Client: The target is a sulfurtransferase from Hahellaceae: MARTEFPTDKEGFLRDTRDWSESVAHELARAGSIELDPPRLKLLVAARDYYDQYGQAPLARSFVRHCQQQDPAVSSMTLMQYFPPSSQAGSSIKQICRIAGLPKPPGCL

The starting design is a 78-residue minibinder: SREEYREEIRAVMRDVEQNIREIIQEIRMLKALARLLARIGSPDARRLRRELKRKIREDRRDLREFRALYRELRRMLQ

Computed backbone of the complex, before any changes:
Amino acid sequence: MARTEFPTDKEGFLRDTRDWSESVAHELARAGSIELDPPRLKLLVAARDYYDQYGQAPLARSFVRHCQQQDPAVSSMTLMQYFPPSSQAGSSIKQICRIAGLPKPPGCL
Amino acid sequence: SREEYREEIRAVMRDVEQNIREIIQEIRMLKALARLLARIGSPDARRLRRELKRKIREDRRDLREFRALYRELRRMLQ
């Protein structure tokens, strides 16, 4: 059977972060009409690294500072450009966490 | 529709507002740390303080960019 059985909640967040892979990330992104390219994948991997290190999903500014450790060109606008906010998908950081297979960020709508 | 369009603008504005708040809080924190390092005054403290001042300049640029974006989005709702 094709791998279409990674359980998500009603908003599309993985129920178990351990189900995540690059192929799952592509599926999660397509549900939000986003096609993943190498720069977007790099951001998703960085978000998972943040989660592995701190035990919680990142907020936008904390994530930007985390990314800047490896790539100083990353800014808050970078997140908005790659993952544009929308009424359906929410903030850039919410989308990044969803597609990276992380829990919903605290206080995020 | 016009209302759907306005809802999308508001969604972007909410995220922009949150980014502005977070940048302002970061600037406050970096300024406080830079003041502490200035009181220490060691060669290492001076080097770190220079790095923090650079980060503050970057954050001020980001803040100006987001404030400009917010004003543009607000005009689009008028």
């Amino acid at each position: 059977m094709a791998r279409t059985e990674f359980p998500t909640d009603k908003e599309g967040f993985l129920r178990d972060t351990r189900d995540w892979s690059e192929s799952v990330a592509h599926e999660l992104a397509r549900a939000g009409s986003i096609e993943l390219d190498p720069p977007r994948l790099k951001l998703l991997v960085a978000a998972r690294d943040y989660y592995d290190q701190y035990g919680q999903a990142p907020l936008a500014r904390s994530f930007v500072r985390h990314c800047q450790q490896q790539d100083p060109a990353v800014s808050s606008m970078t997140l908005m450009q790659y993952f544009p906010p929308s009424s359906q998908a929410g903030s850039s950081i919410k989308q990044i966490c969803r597609i990276a297979g992380l829990p919903k960020p605290p206080g995020c709508l | 529709s016009r209302e759907e369009y306005r809802e999308e603008i508001r969604a972007v504005m909410r995220d922009v507002e949150q980014n502005i708040r977070e940048i302002i809080q970061e600037i406050r924190m970096l300024k406080a740390l830079a003041r502490l390092l200035a009181r220490i005054g060691s060669p290492d403290a001076r080097r770190l303080r220079r790095e923090l001042k650079r980060k503050i300049r970057e954050d001020r640029r980001d803040l100006r960019e987001f404030r400009a974006l917010y004003r543009e989005l607000r005009r689009m709702l008028q």

Where do they meet?

Consultant: The binder's two helices cover the target's Arg61 and Arg65, a helical patch of Ser76, Met77 and Met80, and a loop carrying Pro85, Ser86 and Ser87. All structures and outcomes here are computed, with a model's rating of the interface standing in for measured binding. Each round is compared with the template, the best design so far. Mutated residues are always the binder's, and the partners they touch are the target's.

Client: What about histidine in place of Asp15, glutamate in place of Lys55 and tyrosine in place of Asp59?

Consultant: Asp15 hydrogen-bonds to Ser92, Lys55 lies against Arg65, and Asp59 salt-bridges both arginines. The variant ranks far lower, with no reliable pose. Losing both aspartates probably removes polar anchors.

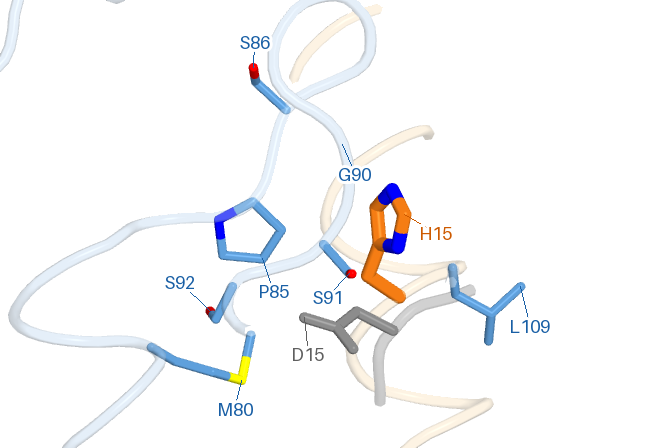
Histidine in place of Asp15 near the target's Met80, Pro85 and Ser92, with the old side chain gray, the new orange and target residues blue. Throughout, dashed lines are the polar contacts of just the one model drawn; the text goes by what most predictions agree on, which may be fewer bonds.

Client: Aspartate in place of Glu8, with threonine in place of Glu58?

Consultant: Glu8 hydrogen-bonds to Ser87, and Glu58 pairs with Arg65. This is far inferior by the score. Asp8 keeps the hydrogen bonds, while Thr58 only grazes Arg65. The lost salt bridge may contribute, but the mutations aren't separated.

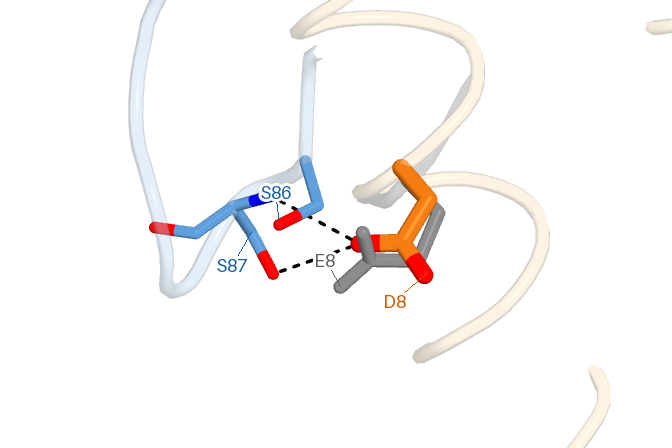
Aspartate in place of Glu8, beside the target's Ser86 and Ser87.

Client: Arginine in place of Glu8 and leucine in place of Glu26?

Consultant: Glu8 holds Ser87, and Glu26 salt-bridges both arginines. The pair is predicted to diminish binding sharply, and no dependable pose emerges. Leucine cannot balance a positive charge, which may be part of the cause.

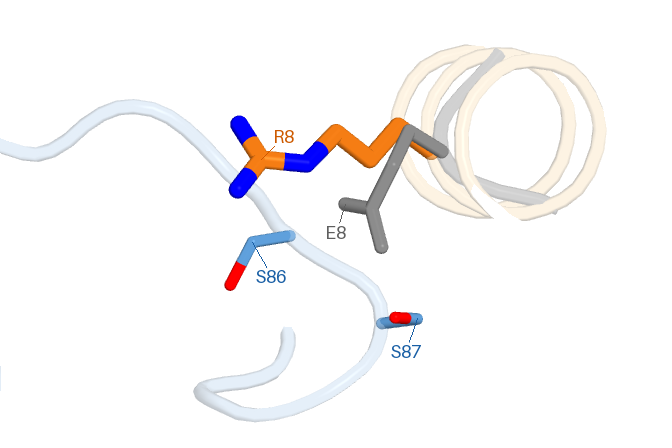
Arginine in place of Glu8, overlaid on the template's pose by the target's Ser86 and Ser87.

Client: Isoleucine in place of Val16, glutamate in place of Asn19 and methionine in place of Lys55?

Consultant: Val16 rests on Met80, Asn19 brushes Ala60 and Ser76, and Lys55 meets Arg65. The result underperforms badly in silico. Its placement is uncertain, so contacts can't explain why.

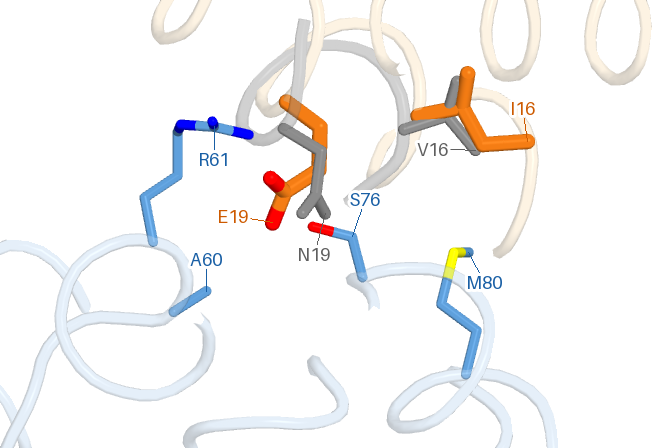
Glutamate in place of Asn19 and isoleucine in place of Val16, near the target's Ala60, Ser76 and Met80.

Client: Lysine in place of Leu30 and glutamate in place of Asp59?

Consultant: Leu30 has no lasting target contact, whereas Asp59 bridges both arginines. This round ranks much lower. Lys30 also stays off the target, Glu59 pairs only with Arg61, and the binder's Asp15 loses a hydrogen bond to Ser92. Side-chain length may matter at 59, even with the charge preserved.

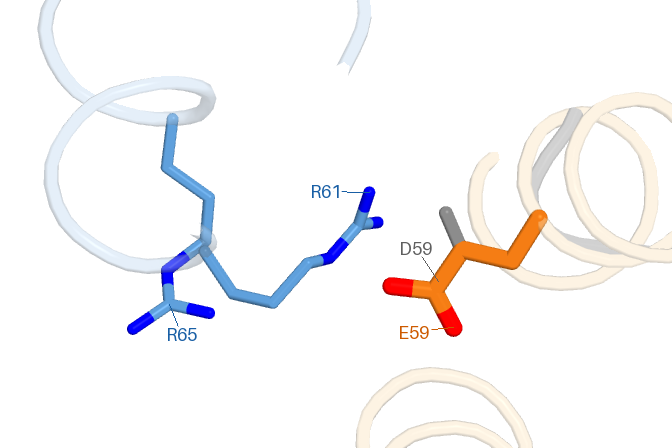
Glutamate in place of Asp59, with the target's Arg61 and Arg65.

Client: Methionine in place of Glu22, aspartate in place of Glu26 and arginine in place of Phe66?

Consultant: Glu22 hydrogen-bonds to Arg61's backbone, Glu26 pairs with both arginines, and Phe66 covers Ser76, Met77 and Met80. Predicted binding diminishes greatly, leaving no credible pose. A charge against greasy methionines is plausibly costly, as is a shorter reach at 26.

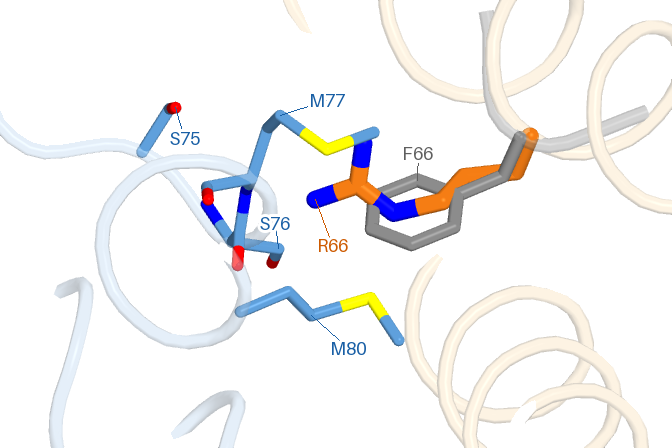
Arginine in place of Phe66, overlaid on the template's pose at the target's Ser76, Met77 and Met80.

Client: Glutamine in place of Glu22, asparagine in place of Lys55 and leucine in place of Phe66?

Consultant: The originals touch Arg61's backbone, Arg65 and the methionine patch, respectively. By the score, the variant is far inferior. With no settled pose, the cause stays open.

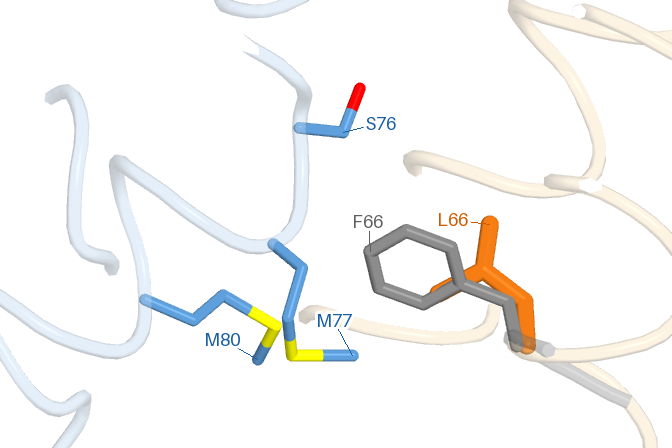
Leucine in place of Phe66, superimposed on the template's pose near the target's Ser76, Met77 and Met80.

Client: Leucine in place of both Glu26 and Phe66?

Consultant: Glu26 engages the arginines, and Phe66 the methionines. It ranks far lower and cannot be placed reliably. Both rounds with Leu26 fall steeply, suggesting the acid matters, though neither isolates it.

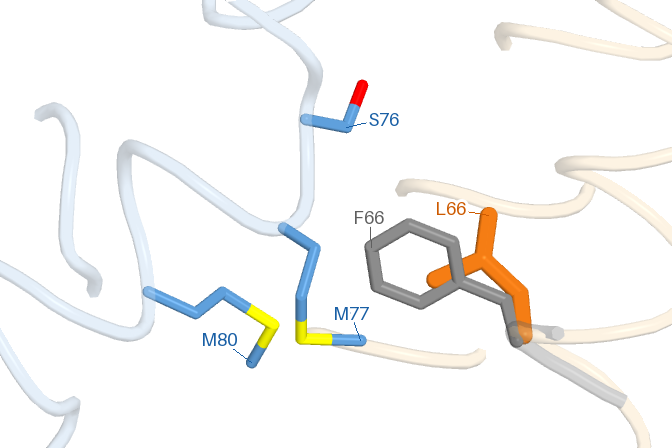
Leucine in place of Phe66, overlaid on the template's pose beside the target's Met77 and Met80.

Client: Proline in place of Glu7 and asparagine in place of Leu69?

Consultant: Glu7 just reaches Ser87, and Leu69 skims Met77. In silico this underperforms heavily, without a trustworthy pose. Proline lacks the backbone NH that helices use for hydrogen bonding, so the damage may lie in the binder's fold.

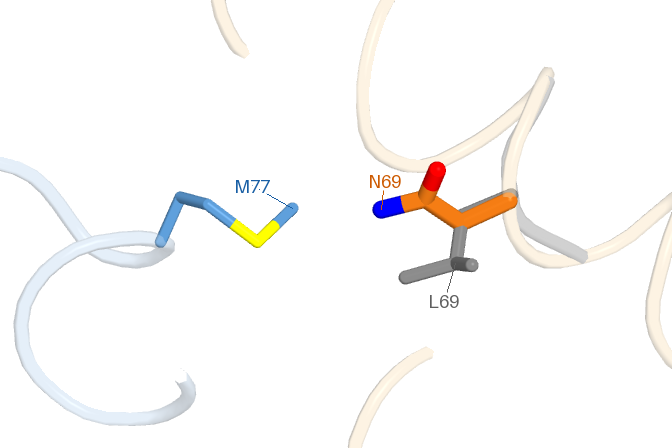
Asparagine in place of Leu69, overlaid on the template's pose by the target's Met77.

Client: Phenylalanine in place of Glu22 and tryptophan in place of Asp62?

Consultant: Both acids engage Arg61, through its backbone and a salt bridge, respectively. The mutations are predicted to diminish binding severely. The pose is unresolved, but bulky rings may crowd the arginine while leaving its charge less well balanced.

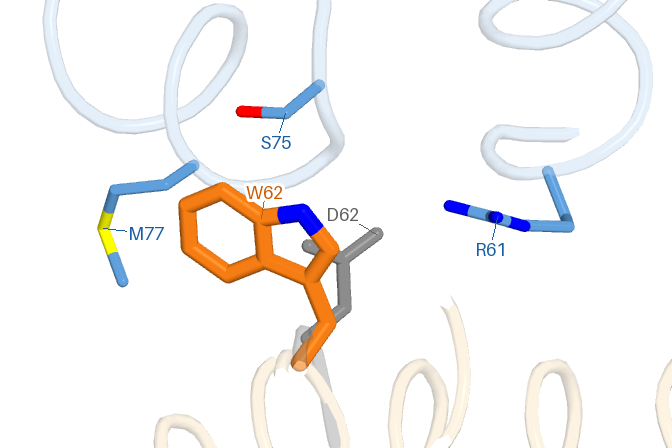
Tryptophan in place of Asp62, overlaid on the template's pose among the target's Arg61, Ser75 and Met77.

Client: Tryptophan in place of Asp15, arginine in place of Lys55 and lysine in place of Phe66?

Consultant: Asp15 nestles among Met80, Pro85, Ser91 and Ser92, Lys55 adjoins Arg65, and Phe66 lies on the methionines. The trio ranks far below the template, with no convincing pose. Bulk at 15 and charge at 66 are both plausible causes.

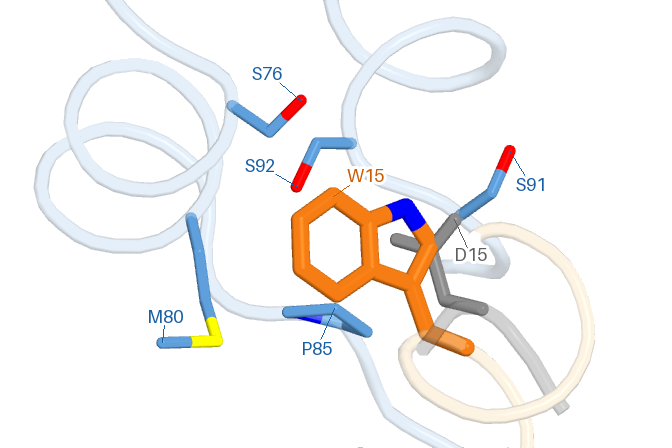
Tryptophan in place of Asp15, with the target's Met80, Pro85, Ser91 and Ser92.

Client: Isoleucine in place of Val12 and aspartate in place of Glu22?

Consultant: Val12 grazes Met80 and Pro85, and Glu22 hydrogen-bonds to Arg61's backbone. This is superior by the score, and both mutations enter the template. Ile12 still touches lightly, Asp22 gives up the hydrogen bond, and the binder's Leu69 settles onto Met77. Nonpolar packing may improve, but that Leu69 contact also appears in lower-ranked variants, so it explains little.

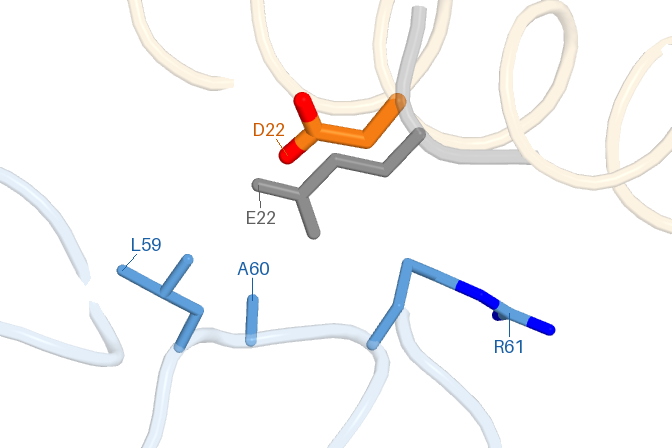
Aspartate in place of Glu22, near the target's Leu59, Ala60 and Arg61.

Client: Serine in place of Glu26 and leucine in place of Glu58?

Consultant: Glu26 salt-bridges both arginines, and Glu58 pairs with Arg65. The variant badly underperforms the new template in silico and has no clear pose. Removing both acids may leave Arg65 poorly compensated.

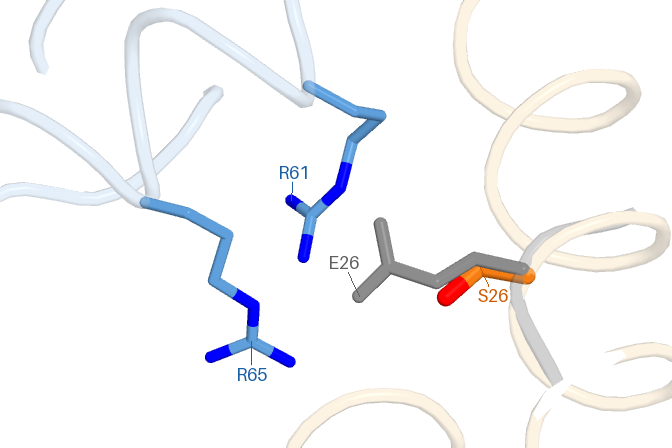
Serine in place of Glu26, overlaid on the template's pose with the target's Arg61 and Arg65.

Client: Histidine in place of Asn19, aspartate in place of Ile23 and lysine in place of Leu33?

Consultant: Asn19 brushes Ser76 and Met80, Ile23 leans on Arg61, and Leu33 has no regular partner on the target. The ranking drops far lower, and placement is unreliable. Charges replacing nonpolar residues might loosen the binder's own helix packing.

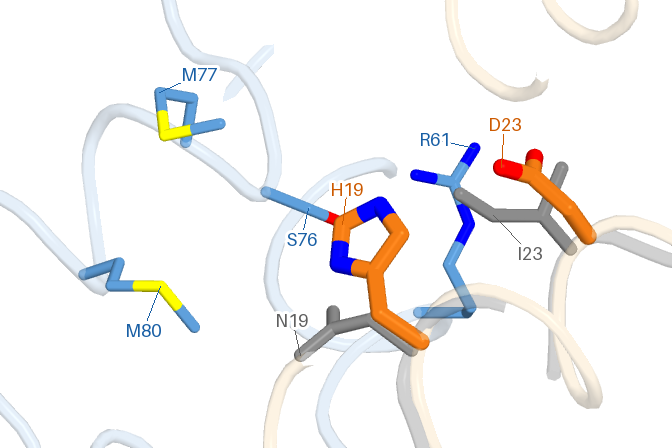
Histidine in place of Asn19 and aspartate in place of Ile23, overlaid on the template's pose near the target's Arg61, Ser76 and Met80.

Client: Histidine in place of Asn19, asparagine in place of Lys55 and glutamine in place of Glu65?

Consultant: Asn19 skims Ser76 and Met80, Lys55 sits against Arg65 despite their like charges, and the binder's Glu65 rests on Met77. This is much inferior by the score, with no firm pose to explain it. Easing that repulsion evidently doesn't rescue this combination.

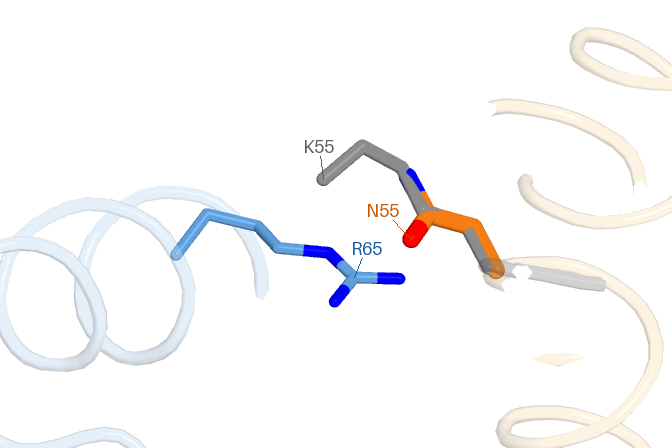
Asparagine in place of Lys55, overlaid on the template's pose beside the target's Arg65.

Client: Glutamine in place of Asp22, and leucine in place of both Glu58 and Phe66?

Consultant: Asp22 hardly reaches Arg61, Glu58 pairs with Arg65, and Phe66 covers Ser76 and the methionines. Together they are predicted to boost binding, and all join the template. Gln22 lies against Arg61, Leu58 finds Pro72, and Leu66 keeps both methionines. The binder's Asn19 moves onto Ser76 and Met80, though its Asp15 loses a hydrogen bond to Ser92.

Added packing probably outweighs the lost salt bridge. Each of these new side chains appears earlier in a losing variant, alongside a mutation of Glu26 or Lys55, so context seems to matter.

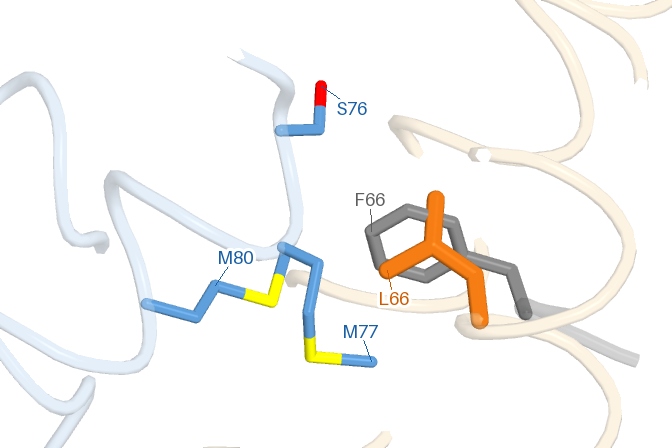
Leucine in place of Phe66, against the target's Ser76, Met77 and Met80.

Client: Which design is best overall?

Consultant: That one, which carries Ile12, Gln22, Leu58 and Leu66, has a confidently modelled interface and ranks far higher than the start: SREEYREEIRAIMRDVEQNIRQIIQEIRMLKALARLLARIGSPDARRLRRELKRKIRLDRRDLRELRALYRELRRMLQ

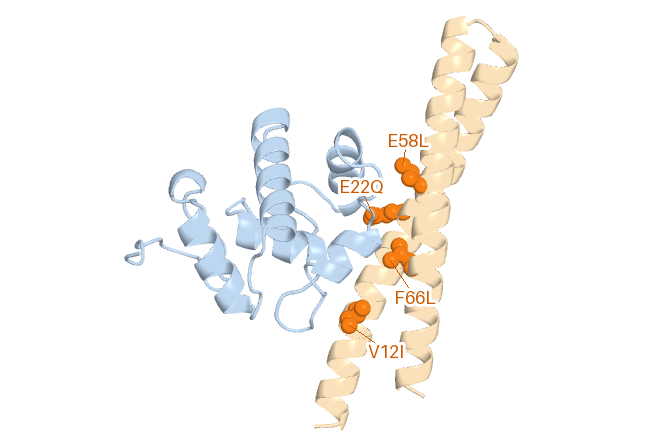
The final complex, with the target pale blue, the binder pale orange and side chains that differ from the start as orange spheres.

Client: So what does this target want from a binder?

Consultant: The predictions favor acids facing the target's arginines: Glu26 and Asp59 for both, and Asp62 for Arg61, with Gln22 and Ile23 packed alongside. They favor nonpolar side chains on its methionines and prolines: Val16, Leu66 and Leu69 on Met77 or Met80, Ile12 on Pro85, and Leu58 on Pro72. The binder's Glu8, Asp15 and Asn19 supply hydrogen bonds to the target's Ser87, Ser92 and Ser76.

They disfavor removing or resizing the acids at binder positions 26 and 59, large rings at 15 or 62, positive charge at 66 and proline within a helix. Every variant replacing Lys55 also ranks lower. Since mutations always come in groups, these preferences remain inferences.